Student: The target is a DUF4258 domain-containing protein from Rhodanobacteraceae; the stretch shown may be one domain of it.
Target sequence: MTNIVSLNTRMGLPRTLTADELVVLVRELMEQGGRMVAREHAYVRMEERDISMRQVRHVLLRGEVTRGPEWSEYQNWAFTMQADSAGQLISVGGAIDVDLMGQTVIVITVY
The starting binder is an antibody Fv, with a heavy and a light chain.
Starting design: VH: QVQLVQSGPEVKKPGTSMKISCKASGFTFSLYVIQWVRQARGQRLEWIGWIRPKDGGTNYAQKFQERVTITRDMSTSTAYMELSSLRSEDTAVYYCAAILIGLDGLVYWGQGTLVTVSS VL: DIQMTQSPSSLSASVGDRVTITCRASQSIGSYLNWYQQKPGRAPKLLIYAASSLQSGVPSRFSGSGSGTDFTLTISSLQPEDFATYYCQQYYSSTATFGQGTKLEIK

This is the structural model for those sequences.
């Protein structure tokens, strides 16, 4: 439940989204002041696998989509991206969602 | 390399219509919202409306609701704004501007189109 | 439509001064407020979004604050290139509106 109404709430998330469009959207969000939010279990996974947020950012900026984008039951665009980083193959699960302010965010769930 | 290029200046008589184009390049047109803003000489910026190119959805300021139509052509990555029943008060510079869906603020702006309405 | 009122309408200041411009909304708009800079003959440039977030490429001497109905743009140390008109814009409702502008003159 949100207490905030914004211009972007009325525009909503796109009704369709291709993998190529997702890659562009993620990159643009990260470059134009969009927020990236990691859930608690993502931080636990990152520590277990010795993965930094810098590496997560690398996957999002340089990786390829390996799953999705798919519209989820949580009314967001779920996806998985993957890239090599220093000889390690890193997969990052995530979603394009809307925060309490009505702004689009990237939600991170590392596998 | 991101550009919004608007059509050239127009001189119009009262009672007629005008239509301005705004061609986008250097970004994925379907992921942006195109907004239209005008500014009469020495006056405040005045928001007109927006279009979501991906599905064609629009919204207009109350002041313009009865006279404005915003459209787009996906094949040419171009947005259009048409204003009918022109009056001398409609003399202004008209801007198109763009922002990625979900973000705030108008980051990319066209060069502006001067429309002069005189008899 | 939500009315936006800026204050002052104009002001003069010297290089190095701290400048404060205010914007008041006719109803609460949360933090859905942008600040723009416009130089004569040019399109506006986004400075601040979401009331307080600095747009990429904008110098850190610019800052924004406020929520609800009262908002402030601050320039901490005025530079010669800051001569311009500054506009606030609400985007809380489905129709956005701009304030009337504040013309900043450097003497």
């Amino acid at each position: 439940m949100t207490n905030i109404v914004s211009l972007n709430t009325r525009m909503g998330l796109p009704r369709t989204l291709t993998a190529d469009e997702l890659v562009v959207l993620v990159r643009e969000l990260m470059e134009q002041g969009g927020r990236m939010v990691a859930r608690e279990h993502a931080y636990v996974r990152m520590e277990e696998r010795d993965i930094s947020m810098r590496q997560v950012r690398h996957v999002l900026l340089r990786g390829e989509v390996t799953r999705g984008p798919e519209w989820s039951e949580y009314q967001n665009w779920a996806f998985t991206m993957q890239a090599d980083s220093a000889g390690q193959l890193i997969s990052v699960g995530g979603a394009i969602d809307v925060d309490l302010m009505g702004q689009t965010v990237i939600v991170i769930t590392v596998y | 390399q991101v550009q919004l290029v608007q059509s050239g200046p127009e001189v119009k008589k009262p009672g007629t219509s005008m239509k301005i184009s705004c061609k986008a390049s250097g970004f994925t047109f379907s992921l942006y919202v195109i907004q239209w803003v005008r500014q009469a000489r020495g006056q405040r910026l005045e928001w007109i409306g927006w279009i979501r190119p991906k599905d064609g959805g629009t919204n207009y300021a109350q002041k313009f609701q009865e006279r404005v139509t915003i459209t787009r052509d996906m094949s040419t990555s171009t947005a259009y704004m048409e204003l009918s029943s022109l009056r001398s008060e409609d003399t202004a510079v008209y801007y198109c501007a763009a922002i990625l869906i979900g973000l705030d603020g108008l980051v990319y702006w066209g060069q502006g189109t001067l429309v002069t309405v005189s008899s | 439509d939500i009315q936006m009122t800026q204050s002052p309408s104009s002001l003069s200041a010297s290089v190095g001064d701290r400048v404060t411009i205010t914007c008041r909304a006719s109803q609460s708009i949360g933090s859905y407020l942008n600040w723009y800079q416009q130089k004569p003959g040019r399109a506006p440039k986004l400075l601040i979004y979401a009331a307080s977030s600095l747009q990429s490429g904008v110098p850190s001497r610019f800052s924004g604050s406020g929520s609800g109905t009262d908002f402030t743009l601050t320039i901490s140390s005025l530079q010669p290139e800051d001569f311009a008109t500054y506009y606030c814009q609400q985007y809380y409702s489905s129709t956005a509106t701009f304030g009337q502008g504040t013309k900043l003159e450097i003497k």
Nobody has measured binding here: the structures and the effects of the mutations all come from a structure prediction model.

Student: Numbering runs sequentially along each chain, with H: and L: marking the binder's heavy and light chains. The starting design is the first template. Sort H:D104->S, in CDR-H3, into one of three bins: stronger binder, weaker binder, or no change.

Tutor: Stronger binder, by prediction. H:S104 joins the template. The start has no reliably predicted placement on the target, so what H:D104 did there is unknown. In the variant, H:S104 hydrogen-bonds to the target's Q103. A small, neutral, polar side chain plausibly suits an uncharged glutamine, though the contacts can't show what held the aspartate back.

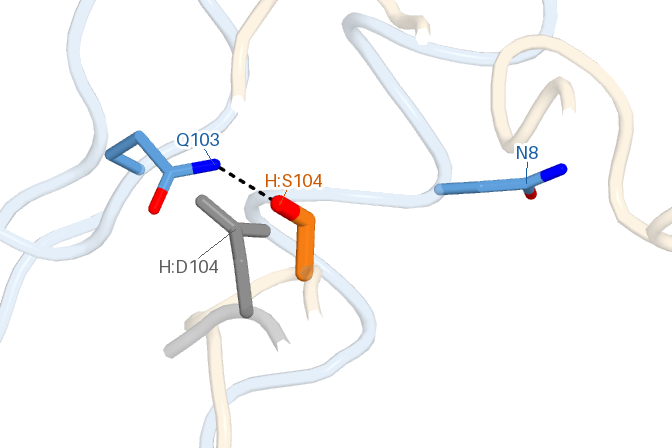
Close-up of H:D104->S with target residues N8 and Q103; the old side chain is gray, the new one orange and the target's residues blue. Dashes in these pictures mark polar contacts in a single prediction; a bond that most other predictions lack is treated as absent in the text.

Student: Consider H:G102->F, also in CDR-H3. Does it raise, lower, or preserve binding to the target?

Tutor: It lowers predicted binding, so the template keeps its glycine. H:G102 works through its backbone, which hydrogen-bonds with the backbone of the target's T104 and also to T104 more broadly. With phenylalanine, the model no longer places the loop reliably. A likely reason is size: glycine has no side chain to accommodate, and phenylalanine has a large one.

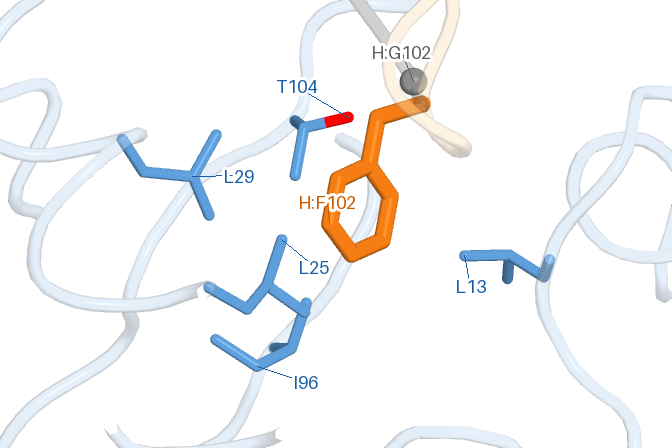
Close-up of H:G102->F with target residues L13, L25, L29, I96 and T104.

Student: Relative to the template, would H:K54->F, in CDR-H2, be expected to raise or lower binding to the target?

Tutor: Lower it, most likely. The template keeps H:K54, which forms a salt bridge with the target's E21 and lies against its P14 and T16. The variant has no dependable predicted contacts at this position. Phenylalanine could still offer a greasy surface, but it has no positive charge to pair with E21, which probably matters here.

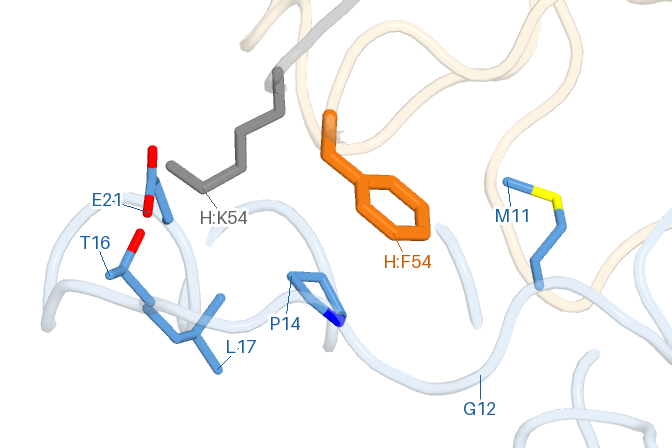
Close-up of H:K54->F with target residues M11, G12, P14, T16, L17 and E21.

Student: Next is H:D55->E, the neighbouring CDR-H2 position. Stronger binder, weaker binder, or no change?

Tutor: Stronger binder, as modelled, and H:E55 enters the template. H:D55 makes only slight contact with the target's R15. H:E55 lies against R15 and hydrogen-bonds to its backbone. Both side chains are negative, so the useful difference may be glutamate's extra length. Elsewhere, H:R52 gains a hydrogen bond to the backbone of the target's L13, while L:Y32 loses one to the backbone of L100.

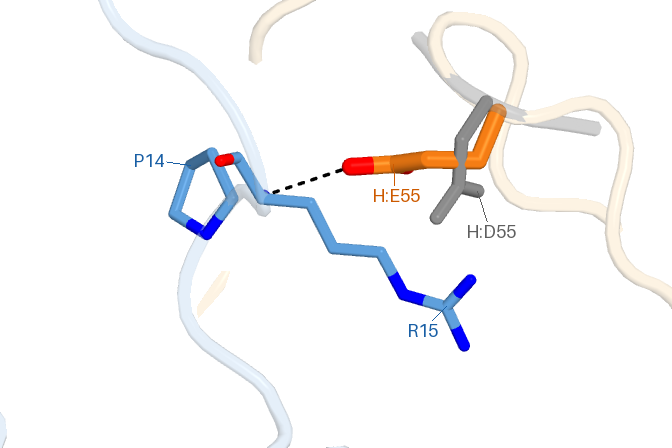
Close-up of H:D55->E with target residues P14 and R15.

Student: Now the light chain. Consider L:Y92->K, in CDR-L3. Does it raise, lower, or preserve binding?

Tutor: It lowers it, according to the predictions, and the template is unchanged. L:Y92 just grazes the target's S6, whereas L:K92 rests on M11. That local contact doesn't explain the drop. The losses lie in the heavy chain: H:V33 and H:W50 no longer pack on the target's L7, and H:R52 loses its hydrogen bond to the backbone of G12. L:S31 does gain contact with M101. Losing nonpolar contact with L7 may be what costs the variant.

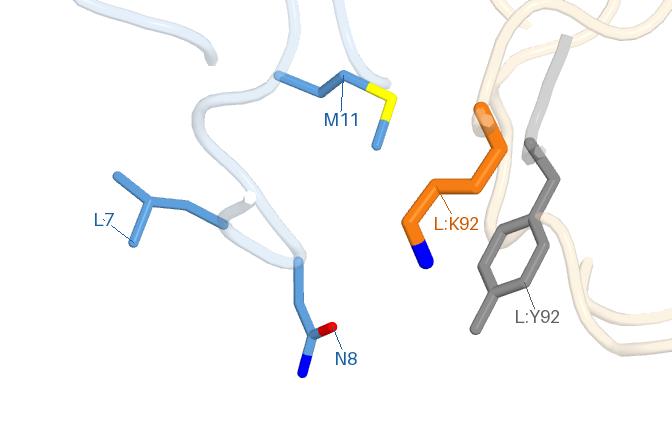
Close-up of L:Y92->K with target residues L7, N8 and M11.

Student: Take two mutations together: H:L31->D in CDR-H1 and L:Y32->H in CDR-L1. Relative to the template, would the pair be expected to raise or lower binding?

Tutor: Lower it, most likely, and by a wide margin. Neither mutation is kept. In the template, H:L31 packs against the target's E21, V24 and L25. L:Y32 packs against N8, M101 and G102, and hydrogen-bonds to the backbone of G102. Neither replacement has a dependable predicted position. Aspartate would bring negative charge near E21 and two nonpolar residues, a probable mismatch, but the pair can't show how much each mutation contributes.

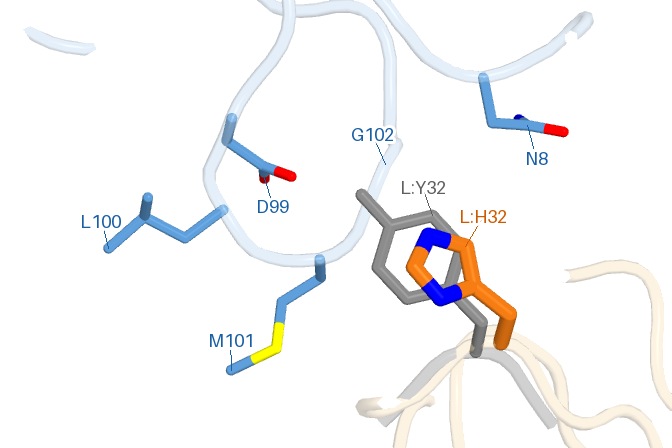
Close-up of L:Y32->H, laid onto the earlier design's pose, with target residues N8, D99, L100, M101 and G102.

Student: Back to CDR-H3 with H:G102->N. Stronger binder, weaker binder, or no change?

Tutor: Weaker binder, and predicted to be much weaker. The template retains H:G102, whose backbone now hydrogen-bonds to the target's N8 as well as T104. With asparagine, the predicted placement becomes unreliable. Asparagine is polar and far smaller than phenylalanine, so greasiness alone can't be the problem. Any side chain at all may be too much here.

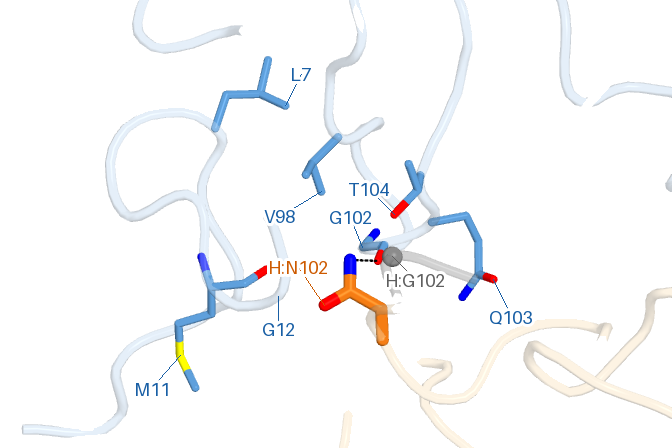
Close-up of H:G102->N with target residues L7, M11, G12, V98, G102, Q103 and T104.

Student: Consider L:S94->D, in CDR-L3. Does it raise, lower, or preserve binding to the target?

Tutor: The model expects it to lower binding, so L:S94 stays. Serine touches the target's V5 and S6 only lightly, and aspartate does little more, adding a light touch on I4. The new negative charge has no opposite charge among these residues, which may count against it. Farther away, H:L100 loses its packing on E28, H:S104 its hydrogen bond to Q103, and L:Y32 its hydrogen bond to the backbone of G102. L:S31 gains contact with M101.

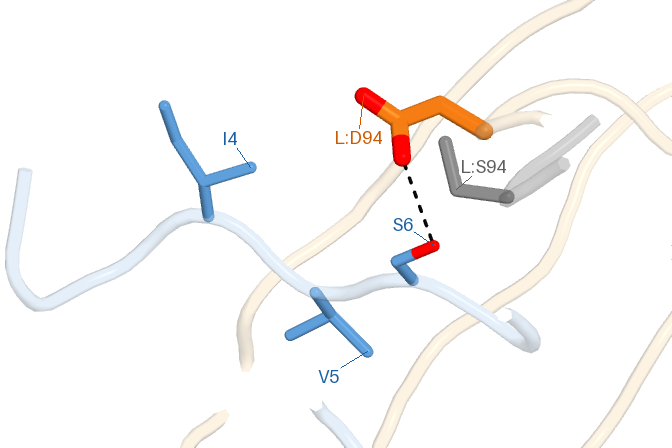
Close-up of L:S94->D with target residues I4, V5 and S6.

Student: Here is another pair: H:T28->R in CDR-H1 and H:L106->G in CDR-H3. Relative to the template, would it be expected to raise or lower binding?

Tutor: Neither; predicted binding stays about the same, and the pair is not carried forward. H:T28 only brushes the target's V24, while H:R28 packs there and forms a salt bridge with D20. H:L106 has no steady contact, and H:G106 just reaches Q32. Against that, H:R52 loses its hydrogen bond to the backbone of L13, and L:Y91 loses one to the backbone of M101. Those losses may offset the new charge pairing.

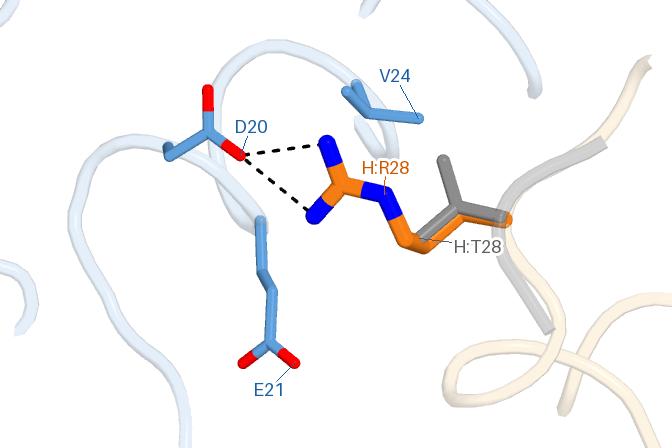
Close-up of H:T28->R with target residues D20, E21 and V24.

Student: Sort H:I101->L, in CDR-H3, together with L:Y32->L, in CDR-L1: stronger binder, weaker binder, or no change?

Tutor: Weaker binder, by prediction, so both original residues remain. H:L101 still packs on the target's P14 and gains a backbone hydrogen bond to T104. L:L32 still packs on N8 and M101, but loses tyrosine's contact with G102 and its hydrogen bond to that residue's backbone. Leucine has no hydroxyl, so losing that bond makes sense. H:K54 gains a hydrogen bond to the backbone of T16, while H:L100 loses packing on E28 and L29, and H:S104 its bond to Q103. The blame can't be divided between the mutations.

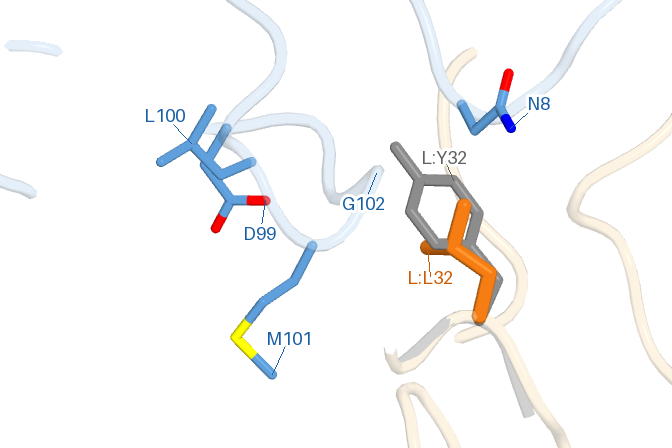
Close-up of L:Y32->L with target residues N8, D99, L100, M101 and G102.

Student: Consider H:G102->H. Does it raise, lower, or preserve binding to the target?

Tutor: It lowers it, and the predicted loss is large. The template still has H:G102, with its backbone hydrogen bonds to the target's N8 and T104. Histidine leaves the model without a trustworthy placement. Like the phenylalanine and asparagine variants, this one adds a side chain where glycine has none, and that is the simplest reading of the result.

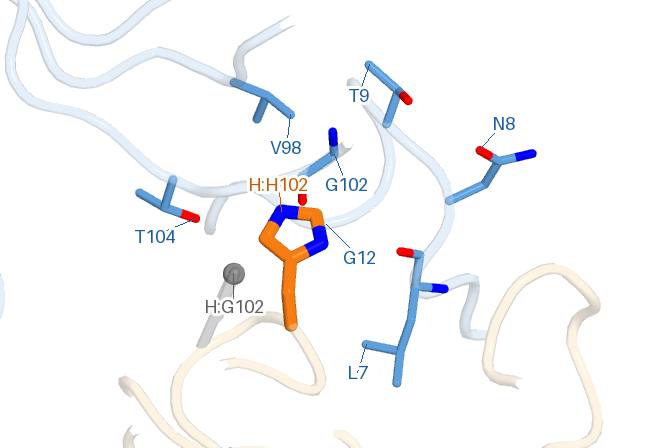
Close-up of H:G102->H with target residues L7, N8, T9, G12, V98, G102 and T104.

Student: Pair H:I99->A, in CDR-H3, with L:S94->T, in CDR-L3. Relative to the template, would binding be expected to rise or fall?

Tutor: Rise, most likely, and by a large step. Both mutations enter the template. Position H:99 has no steady contact with the target before or after. L:T94 packs on the target's I4 and S6, where serine only skimmed V5 and S6. Threonine's extra methyl group may help, but the pair was modelled together, so neither mutation earns the credit alone. Elsewhere, H:K54 gains a hydrogen bond to the backbone of T16, H:I101 a backbone hydrogen bond to T104, and H:L103 packing on R35. L:Y32 gives up its contact with N8.

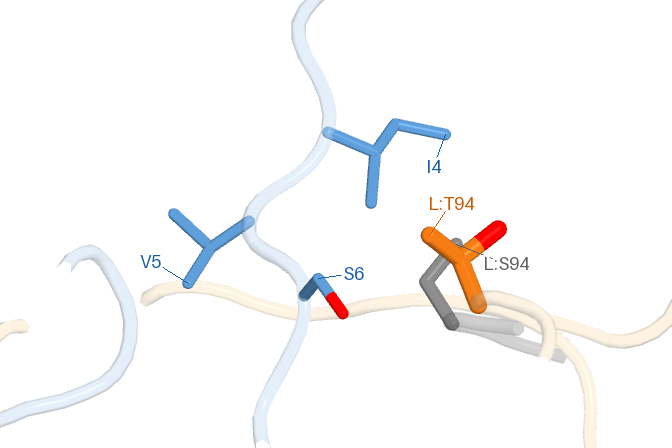
Close-up of L:S94->T with target residues I4, V5 and S6.

Student: What about H:E55->D, which restores the original CDR-H2 residue in the current template? Stronger binder, weaker binder, or no change?

Tutor: Weaker binder, with a large predicted loss, so H:E55 stays. H:D55 does form a salt bridge with the target's R15, but glutamate's packing on R15 and hydrogen bond to its backbone are gone. H:R52 also loses its hydrogen bonds to the backbones of G12 and L13, and H:K54 loses the one to the backbone of T16, though it gains packing on P14. The shorter side chain may support this region less well, even with its charge paired.

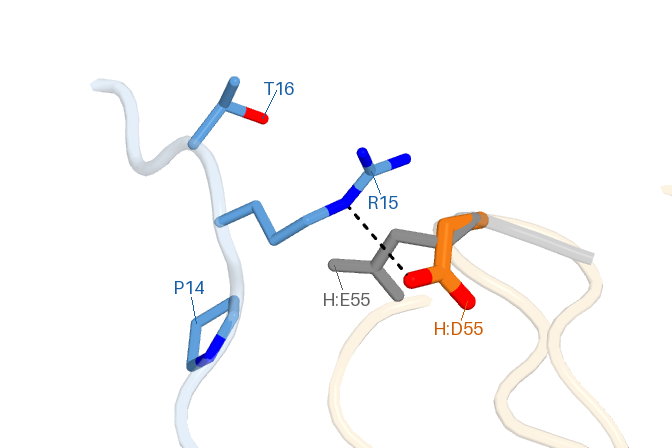
Close-up of H:E55->D with target residues P14, R15 and T16.

Student: Consider H:S104->D in CDR-H3 with L:T94->S in CDR-L3. Does the pair raise, lower, or preserve binding?

Tutor: It lowers predicted binding, and the template keeps H:S104 and L:T94. H:D104 still hydrogen-bonds to the target's Q103, but the backbone hydrogen bond to Q103 is lost. L:S94 gives up I4 and S6 for a faint touch on R10. The whole predicted placement shifts: H:V33 leaves L7, H:W50 leaves V5 and L7, and L:Y32 gains a hydrogen bond to the backbone of M101. Less nonpolar contact could explain the drop, but the pair doesn't reveal which mutation causes it.

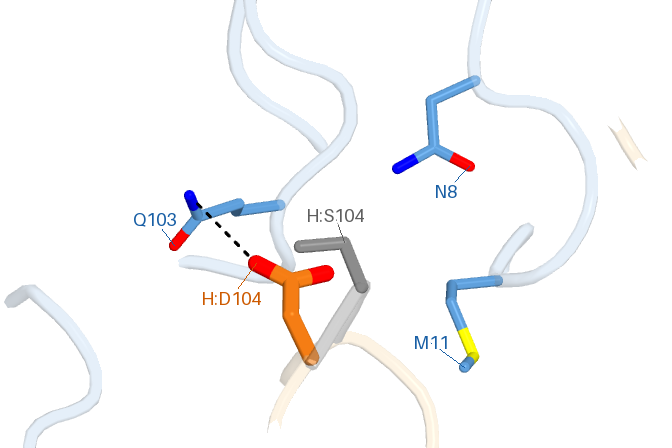
Close-up of H:S104->D with target residues N8, M11 and Q103.

Student: Relative to the template, would H:I101->W, in CDR-H3, be expected to raise or lower binding to the target?

Tutor: Neither; the model leaves it about level, and H:I101 is retained. Isoleucine packs on the target's P14, with a backbone hydrogen bond to T104. Tryptophan keeps both, adds packing on L13, and hydrogen-bonds to the backbone of G12. In exchange, H:W50 loses V5, H:R52 its hydrogen bond to the backbone of L13, and H:K54 its bond to the backbone of T16. The larger aromatic surface may gain locally about what is lost nearby.

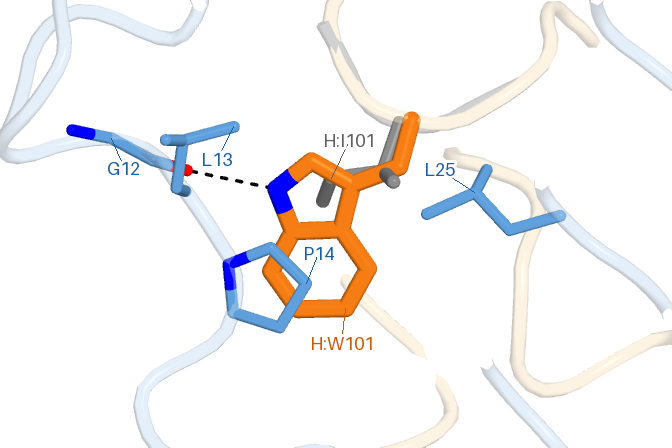
Close-up of H:I101->W with target residues G12, L13, P14 and L25.

Student: Sort H:T28->R with H:V33->R, both in CDR-H1: stronger binder, weaker binder, or no change?

Tutor: Weaker binder, the predictions suggest, and neither is adopted. H:R28 again pairs with the target's D20 and packs on V24, where threonine made only light contact. H:R33 still packs on L7, as valine did. However, H:R52 loses L7, H:K54 loses its packing on T16, and H:N59 loses I4. A charged arginine beside nonpolar L7 is a plausible weak point, but the mutations weren't separated.

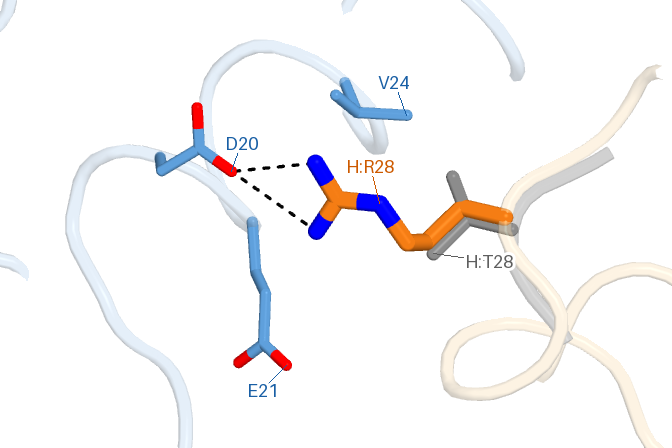
Close-up of H:T28->R with target residues D20, E21 and V24.

Student: Consider H:L100->V, in CDR-H3. Does it raise, lower, or preserve binding to the target?

Tutor: It lowers it, as computed, so leucine stays. H:L100 packs against the target's L25, E28 and L29, whereas H:V100 packs on Q32 instead. Valine is nonpolar too, but smaller, and probably fills this patch less well. H:L103 also loses contact with R35 and T104, and H:K54 its hydrogen bond to the backbone of T16.

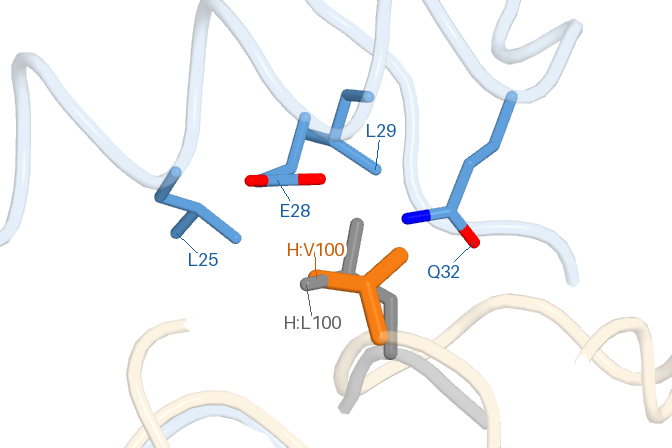
Close-up of H:L100->V with target residues L25, E28, L29 and Q32.

Student: And H:S104->T, a small change in CDR-H3? Relative to the template, would it be expected to raise or lower binding?

Tutor: Lower it, most likely, and by a lot. The template keeps serine. H:T104 retains a hydrogen bond to the target's Q103 but loses the backbone one. Nearby, H:I101 loses its backbone hydrogen bond to T104, H:G102 its own to N8, and L:Y32 its bond to the backbone of G102. L:Y32 does gain packing on N8, and L:Y91 a backbone hydrogen bond to N8. Threonine keeps the hydroxyl, so its added bulk may be what disturbs the loop.

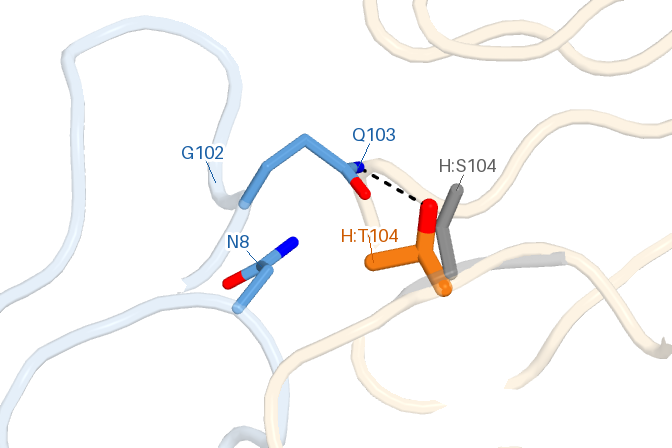
Close-up of H:S104->T with target residues N8, G102 and Q103.

Student: Which design finishes as the best, and what does it carry?

Tutor: The template that came out of the H:I99->A and L:S94->T pair. It combines those two mutations with H:D104->S and H:D55->E, and is predicted to bind far better than the start.
Final design: VH: QVQLVQSGPEVKKPGTSMKISCKASGFTFSLYVIQWVRQARGQRLEWIGWIRPKEGGTNYAQKFQERVTITRDMSTSTAYMELSSLRSEDTAVYYCAAALIGLSGLVYWGQGTLVTVSS VL: DIQMTQSPSSLSASVGDRVTITCRASQSIGSYLNWYQQKPGRAPKLLIYAASSLQSGVPSRFSGSGSGTDFTLTISSLQPEDFATYYCQQYYSTTATFGQGTKLEIK

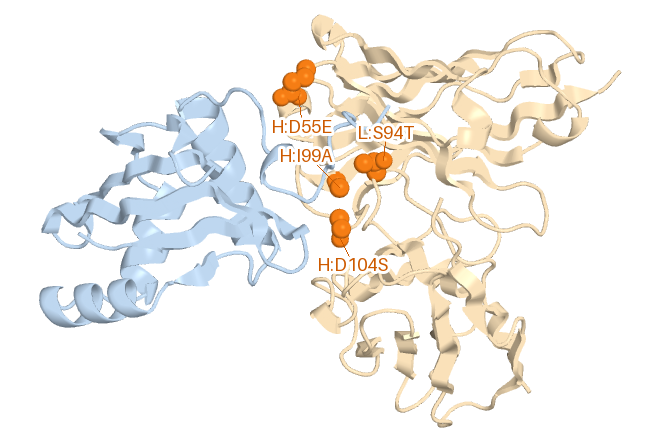
The whole final complex, with the target pale blue, the binder pale orange, and the side chains that differ from the start shown as orange spheres.

Student: So what does this target want from a binder?

Tutor: The predictions favor a CDR-H3 that lies close to the target's strand residues G102 to T104. Keep glycine at H:102: phenylalanine, asparagine and histidine all lower predicted binding there. Keep serine at H:104, since threonine alone is much worse and aspartate did poorly in its pairing. At H:100, leucine suits the patch formed by L25, E28 and L29 better than valine does. H:101 looks more tolerant, as tryptophan is about level with isoleucine.

In CDR-H2, the predictions favor a positive lysine at H:54, near E21, and glutamate at H:55, against R15. Aspartate at H:55 falls short even when it forms a salt bridge, so matching charge isn't enough.

Some lessons are less certain. Nonpolar residues at H:31 and H:33 and tyrosine at L:32 look sensible, but their replacements were only modelled in pairs. Threonine at L:94 belongs to the best design, though its own share of the gain is unknown; aspartate there is unfavorable by itself. Lysine at L:92 is also best avoided. Arginine at H:28 finds D20, yet neither pair containing it improves the prediction. A new contact is therefore worth little if it costs the contacts around it.